Biochemist: A loop proline, the first of two in a row, stands out at this site on Legionella PraB, the protein activator of alkane oxidation. The target sequence is: MLKKMIMATLCMINLSAYANEDLSCTVEVAVATPPVQFNQNVAFNVTNEFGLSKSLTMFGGKTPQFIDRLPCSPAPLTISATVYSIPTLFQGPAIGQCVLKAGPVILNGSGNSVSVVFPYDFNCPF

The starting minibinder, 80 residues long, is: QLNPSKDQKLYSLSVYFEHKKTGEKLYHGVKRIVAKNDKEADKIVDKYYEERKKDYAKYPDEYKDYILKKERREIKENGQ

Backbone model:
Amino acid sequence: MLKKMIMATLCMINLSAYANEDLSCTVEVAVATPPVQFNQNVAFNVTNEFGLSKSLTMFGGKTPQFIDRLPCSPAPLTISATVYSIPTLFQGPAIGQCVLKAGPVILNGSGNSVSVVFPYDFNCPF
Amino acid sequence: QLNPSKDQKLYSLSVYFEHKKTGEKLYHGVKRIVAKNDKEADKIVDKYYEERKKDYAKYPDEYKDYILKKERREIKENGQ
Repeated sequence: MLKKMIMATLCMINLSAYANEDLSCTVEVAVATPPVQFNQNVAFNVTNEFGLSKSLTMFGGKTPQFIDRLPCSPAPLTISATVYSIPTLFQGPAIGQCVLKAGPVILNGSGNSVSVVFPYDFNCPF
Repeated sequence: QLNPSKDQKLYSLSVYFEHKKTGEKLYHGVKRIVAKNDKEADKIVDKYYEERKKDYAKYPDEYKDYILKKERREIKENGQ
């Protein structure tokens, strides 16, 4: 009873703050096969200067996926990709990290989205 | 970022290899575009497809049993 009332009160406070934040933006990610192997993992990460960090890991050639519930704001998003070695019985170690060629991305309008493809849209120092 | 105007539509393009015998799909590229209509979108899809075919030329033996295909889908209201 008290726990439900507290949750309701917190929801009212959070609704006020939430009403000023649009989380409908997305980043669509794909891992091109070739050159990435179908059993090789790539982990995408989306970050901003305010502590946002969302990630998604996928194998090469899989159906494109979405990193969703991203804030729609003028804050630039940094998109990076970590490439892993091909696993044997266990997850292989990371080979390195790449960054988007286009640099930071701004998703400011409601429902805005961008599509990025590893490796073609990324710079890899290795 | 893409924000279509009143007379534009949003599309998702994808390019994938499909195995000739099994139908297995290996995705190679995805892109979002804006265009006035399906006909203009198809021109962009065809250009993207030809660009991706050049990437494939580097792997002629590895994917000899696959066919590169293209897909276009109109995205309506916060599409998927």

How do they meet?

Structural biologist: All the structures and binding effects here come from computation rather than measurement. That proline, target P34, is surrounded by binder F17, H28, Y59 and Y63. On the binder's second strand, Y27 makes backbone hydrogen bonds with target T33 and G61, and R32 forms a salt bridge with target E28. Each round modifies the template, meaning the best design so far.

Biochemist: If the template acquires V to A at position 34, which way does binding move?

Structural biologist: Probably nowhere; the prediction is flat, and the template stays. Neither side chain at this second-strand position keeps contact with the target. Elsewhere, binder Y63 gains contact with target T33, while binder N3 loses its hydrogen bond to target N112.

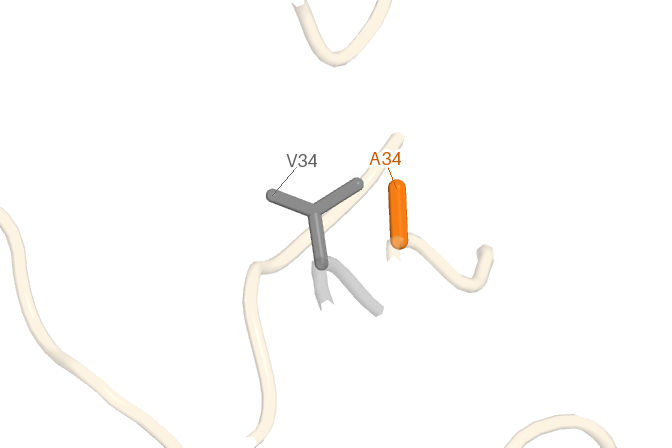
V to A at position 34, old side chain gray and new orange; target residues, blue in close-ups, are too distant to appear here. Here and below, any dashes link polar atoms that lie close in one sampled model; the discussion ignores those that don't recur across predictions.

Biochemist: Would L to Q at position 26 strengthen the grip?

Structural biologist: No, the predicted grip is far weaker. Binder L26, on the second strand, rests against target T33, and with glutamine no reliable bound arrangement emerges. A polar amide presumably makes a poor replacement for that hydrophobic contact.

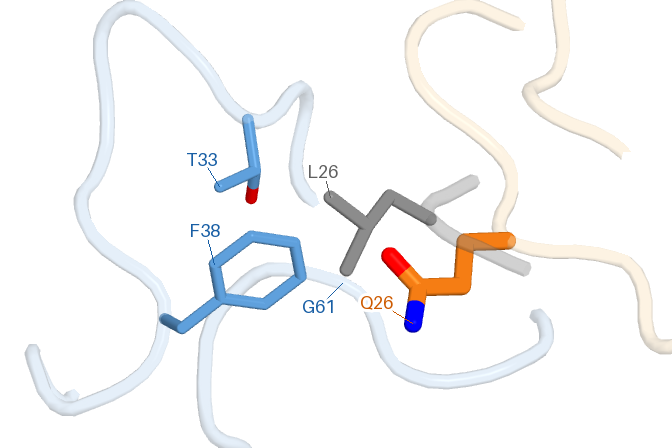
L to Q at position 26, with target T33, F38 and G61.

Biochemist: Does a variant with L to V at position 2 and D to F at position 55 bind more tightly?

Structural biologist: No, computed binding is much weaker. In the template, loop residue L2 grazes target N112, and helix residue D55 lies against target Y120. The variant cannot be placed with confidence, and this round alone cannot separate the substitutions.

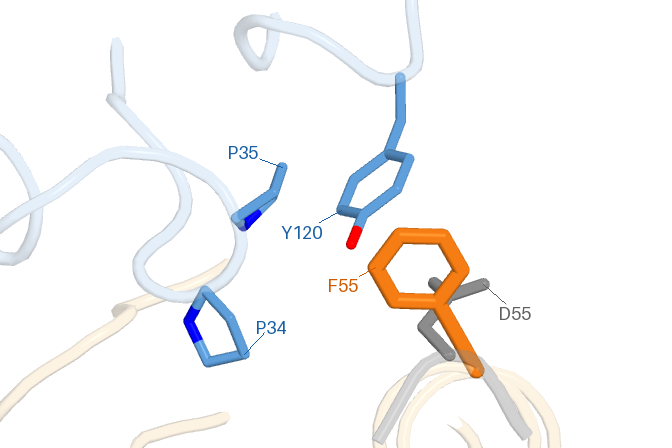
D to F at position 55, overlaid on the template's pose, with target P34, P35 and Y120.

Biochemist: Where would Q to E at position 80 take binding?

Structural biologist: It is expected to stay level. The binder's last residue has no lasting target contact as either amide or acid. Binder R32 picks up target S115, and the hydrogen bond from binder N3 to target N112 disappears. The template stays.

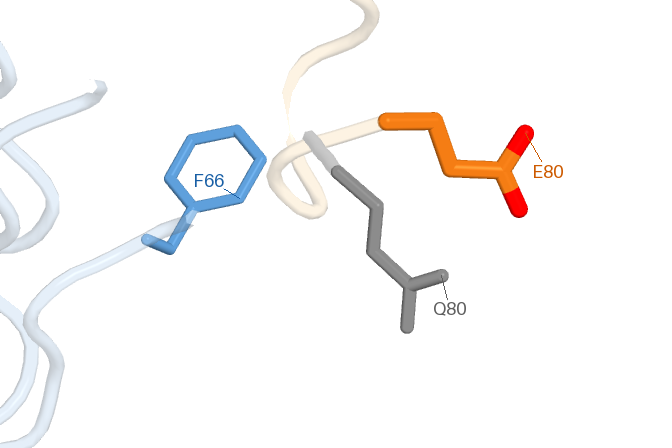
Q to E at position 80, with target F66.

Biochemist: Would K to H at position 31 improve the hold?

Structural biologist: No, the modelled hold weakens greatly, leaving no dependable complex. Binder K31, on the second strand, only brushes target S115, so its contacts don't explain a loss this large.

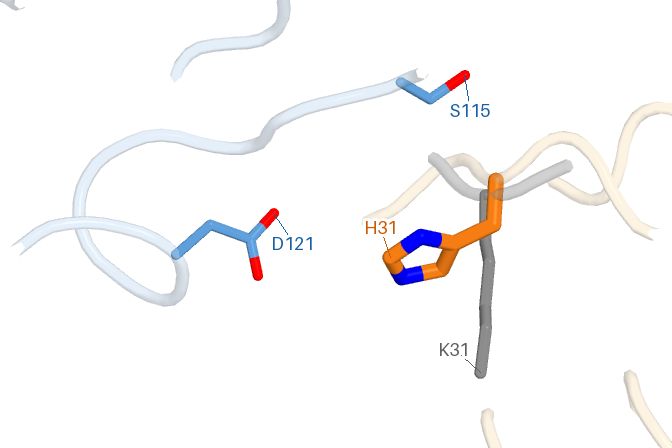
K to H at position 31, overlaid on the template's pose, with target S115 and D121.

Biochemist: Is binding tighter with Y to N at position 59?

Structural biologist: No, it is predicted to be weaker. Binder Y59 reaches from a loop to cover target P34 and P35, whereas the variant's placement is uncertain. Aromatic faces stack well against proline rings, and asparagine probably offers too little surface.

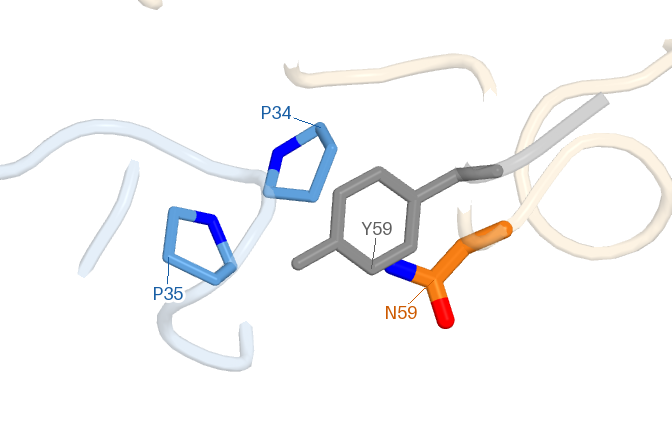
Y to N at position 59, with target P34 and P35.

Biochemist: Suppose the template takes Y to A at position 27. Which way does binding go?

Structural biologist: Sharply downward, in the prediction. Besides its backbone hydrogen bonds, binder Y27 lies along target K62, T63 and P64. Alanine could make the same backbone bonds, yet yields no convincing complex, which suggests the ring helps seat the strand.

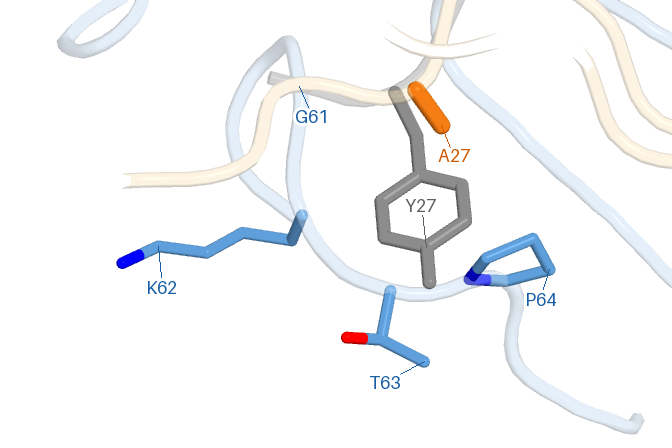
Y to A at position 27, overlaid on the template's pose, with target G61, K62, T63 and P64.

Biochemist: Would S to A at position 12, together with H to L at position 28, strengthen binding?

Structural biologist: No, computed binding falls steeply, with no settled pose. Binder S12, on the first strand, skims target E28. Binder H28 contacts target A32, P34 and Y120 and hydrogen-bonds to the P34 backbone. Leucine's side chain cannot make that bond, a plausible cause, although neither substitution is isolated.

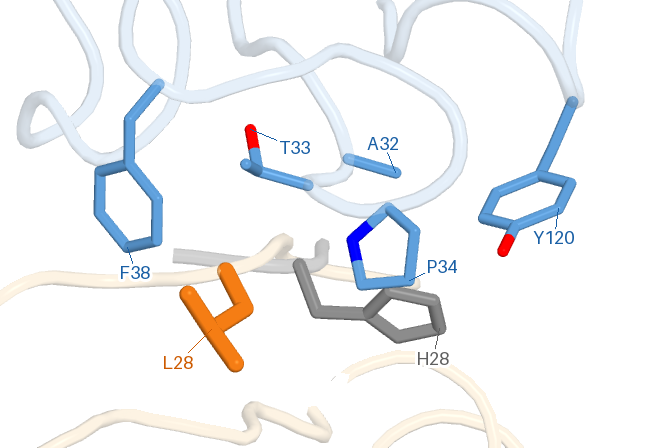
H to L at position 28, with target A32, T33, P34, F38 and Y120.

Biochemist: Does the D to H variant at position 55 bind more tightly than the template?

Structural biologist: No, far more weakly, by prediction. Aspartate sits against target Y120, and histidine leaves the binder without a trustworthy placement. The ring may be too bulky, or the negative charge may matter.

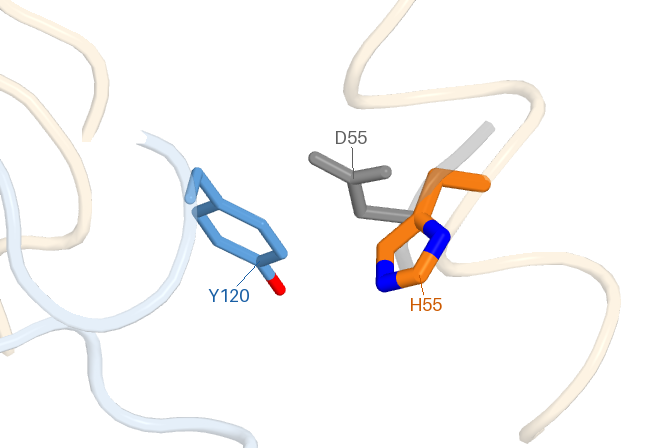
D to H at position 55, overlaid on the template's pose, with target Y120.

Biochemist: Which direction does binding take with D to F at position 55 plus I to V at position 67?

Structural biologist: A long way downward is the expectation, and no clear pose survives. Binder I67, on the third strand, has no stable target contact. Suspicion therefore falls on replacing D55 beside target Y120, though the pair doesn't prove it.

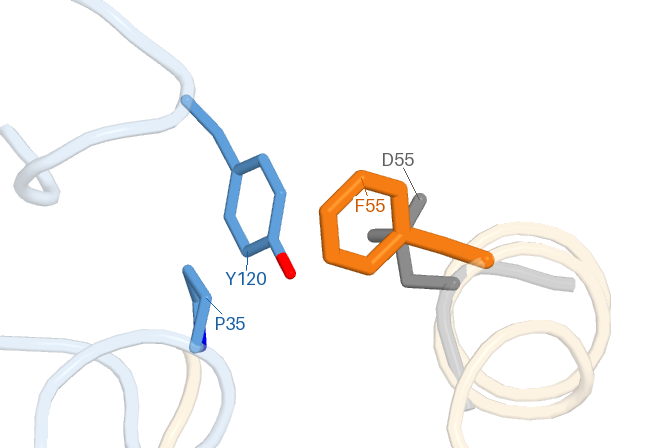
D to F at position 55, overlaid on the template's pose, with target P35 and Y120.

Biochemist: Would L to V at position 2 with K to R at position 25 strengthen the grip?

Structural biologist: Yes, predicted binding strengthens, and this becomes the template. Binder V2 gives up leucine's faint touch on target N112, while R25, on the second strand, grazes target G61 just as lysine does. These contacts don't account for the gain, and neither substitution can claim it alone.

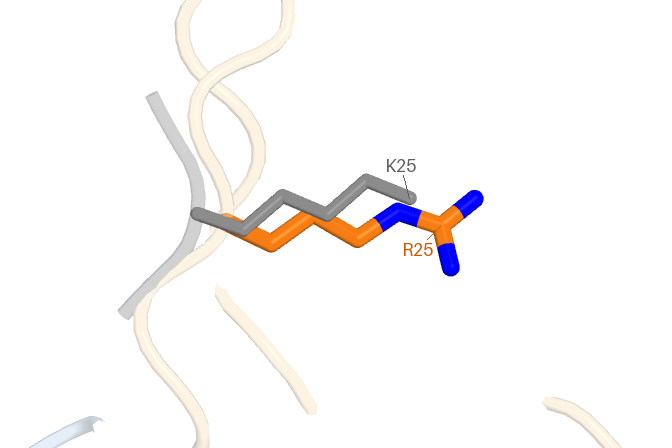
K to R at position 25, with no target residue near enough to draw.

Biochemist: Does D to F at position 55, by itself, make this template bind more tightly?

Structural biologist: No, modelled binding is far weaker. The arrangement with D55 against target Y120 gives way to an uncertain one. Phenylalanine alone is thus enough to do the damage, perhaps because, like histidine, it replaces a small acid with a ring.

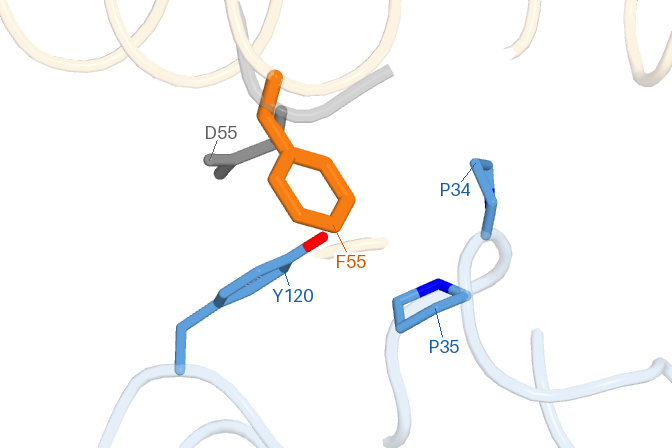
D to F at position 55, overlaid on the template's pose, with target P34, P35 and Y120.

Biochemist: If the template acquires S to K at position 12, where does binding move?

Structural biologist: Upward, the prediction says. Serine hardly reaches target E28, but lysine lies against it and forms a salt bridge, so length and positive charge probably both help. Binder Y63 also gains a hydrogen bond to target T33, while binder H28 and V30 lose contact with target A32 and E28, respectively. K12 joins the template.

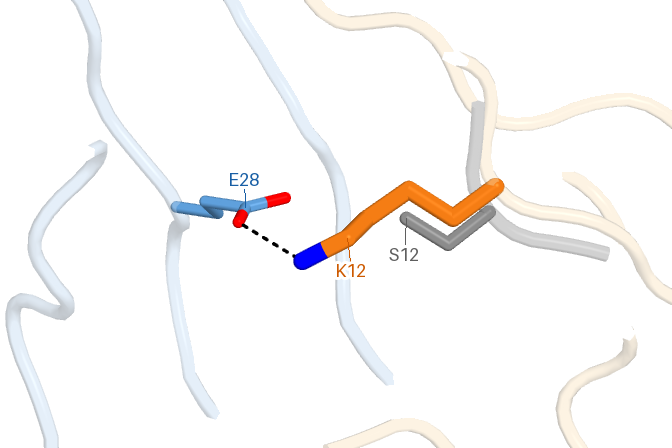
S to K at position 12, with target E28.

Biochemist: With K12 present, would D to F at position 55 improve the hold?

Structural biologist: No, the computed hold is again much weaker. Here binder D55 both touches target Y120 and hydrogen-bonds to it. Phenylalanine's side chain cannot supply that bond, which may be part of why no reliable complex appears.

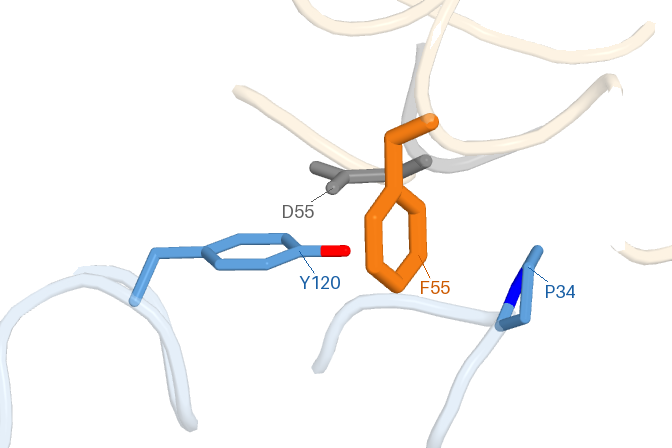
D to F at position 55, overlaid on the template's pose, with target P34 and Y120.

Biochemist: Does the F to L variant at position 17 bind more tightly?

Structural biologist: Yes, it is predicted to bind far more tightly, and it becomes the template. On the first strand, phenylalanine presses on target P34, whereas leucine only skims T33 and P34. Binder L26 gains contact with target G61, and binder Y63 trades its hydrogen bond to target T33 for packing. Hydrogen bonds from binder H28 to the target T33 backbone and from binder D55 to target Y120 also go. The smaller side chain may let its neighbours settle better, but the contacts don't fully explain so large a gain.

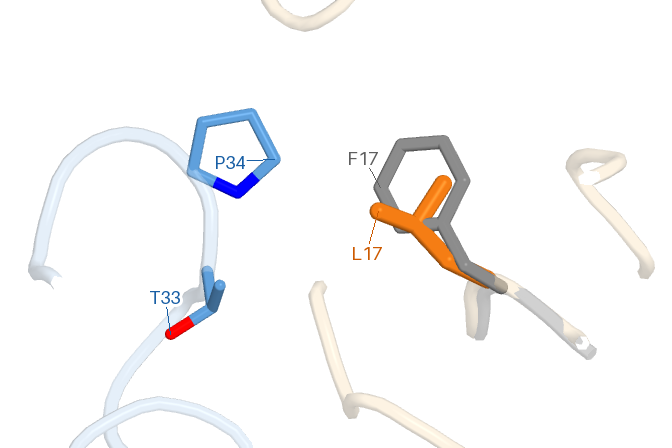
F to L at position 17, with target T33 and P34.

Biochemist: Which way would L to I at position 26 shift binding?

Structural biologist: Downward, as modelled, so leucine stays. Isoleucine keeps the contacts with target T33 and G61 and adds F38, while binder Y63 moves from T33 to F38. Branching nearer the backbone may disturb the fit despite the extra contact.

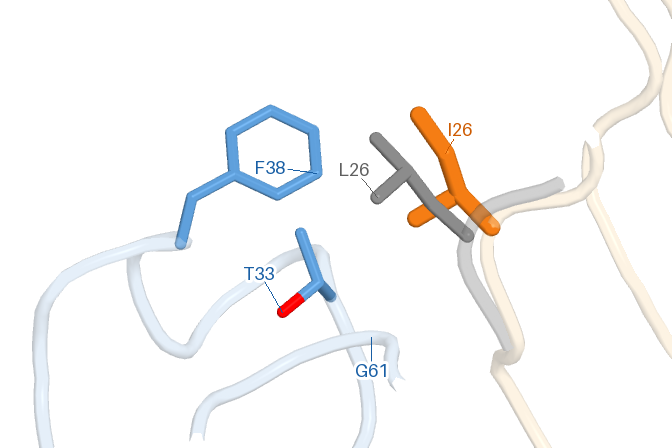
L to I at position 26, with target T33, F38 and G61.

Biochemist: Would K to S at position 12 and H to Y at position 28 strengthen the grip?

Structural biologist: No, the expected grip is far weaker, and the pose becomes doubtful. Serine cannot keep the salt bridge to target E28. Tyrosine may also fit poorly where histidine touches target P34 and Y120 and bonds to the P34 backbone. Their shares of the loss are unresolved.

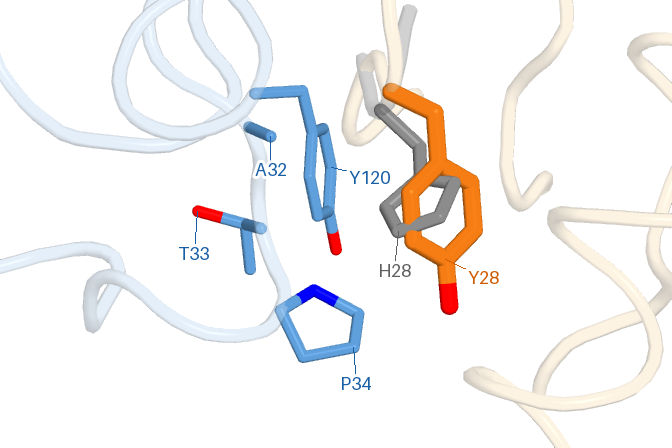
H to Y at position 28, overlaid on the template's pose, with target A32, T33, P34 and Y120.

Biochemist: Is binding tighter with Q to F at position 80?

Structural biologist: No, predicted binding is essentially unchanged, and the template stays. Binder Q80 now rests on target F66, whereas phenylalanine merely brushes target T26, and binder V30 loses contact with target S115. The tail's contact appears to matter little.

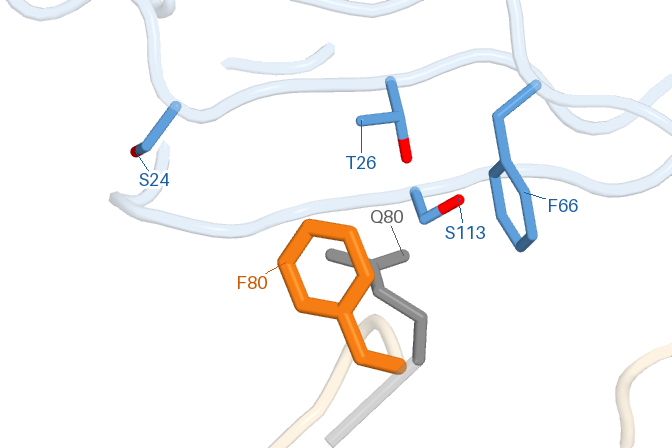
Q to F at position 80, with target S24, T26, F66 and S113.

Biochemist: Which design comes out best overall?

Structural biologist: The one carrying L to V at position 2, S to K at position 12, F to L at position 17 and K to R at position 25. It is predicted to bind far better than the start, with a confidently modelled interface. Its sequence is: QVNPSKDQKLYKLSVYLEHKKTGERLYHGVKRIVAKNDKEADKIVDKYYEERKKDYAKYPDEYKDYILKKERREIKENGQ

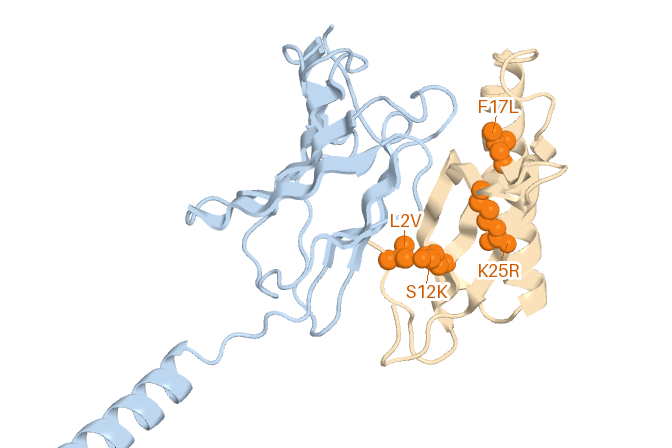
The whole final complex, target pale blue and binder pale orange, with side chains that differ from the start as orange spheres.

Biochemist: So what does this target want from a binder?

Structural biologist: The predictions favor an interface built on the binder's second strand. Y27 pairs its backbone with target T33 and G61 and lays its ring along K62 to P64. Position 26 prefers leucine to glutamine or isoleucine. H28 bonds to the target P34 backbone and looks worth keeping, though it is never changed alone. Further along, binder V30 meets target P64, S115 and V117, and the positive side chains of binder K12 and R32 pair with target E28.

Around target P34, the favored design has tyrosines at binder positions 56, 59 and 63, of which only Y59 is tested, and leucine rather than phenylalanine at 17. Binder R52 and D55 lie against target Y120. V2 and R25 are supported only as a pair, and the substitutions at binder positions 34 and 80 make little difference. The predictions argue against phenylalanine or histidine at 55, histidine at 31, and small replacements for the tyrosines at 27 and 59.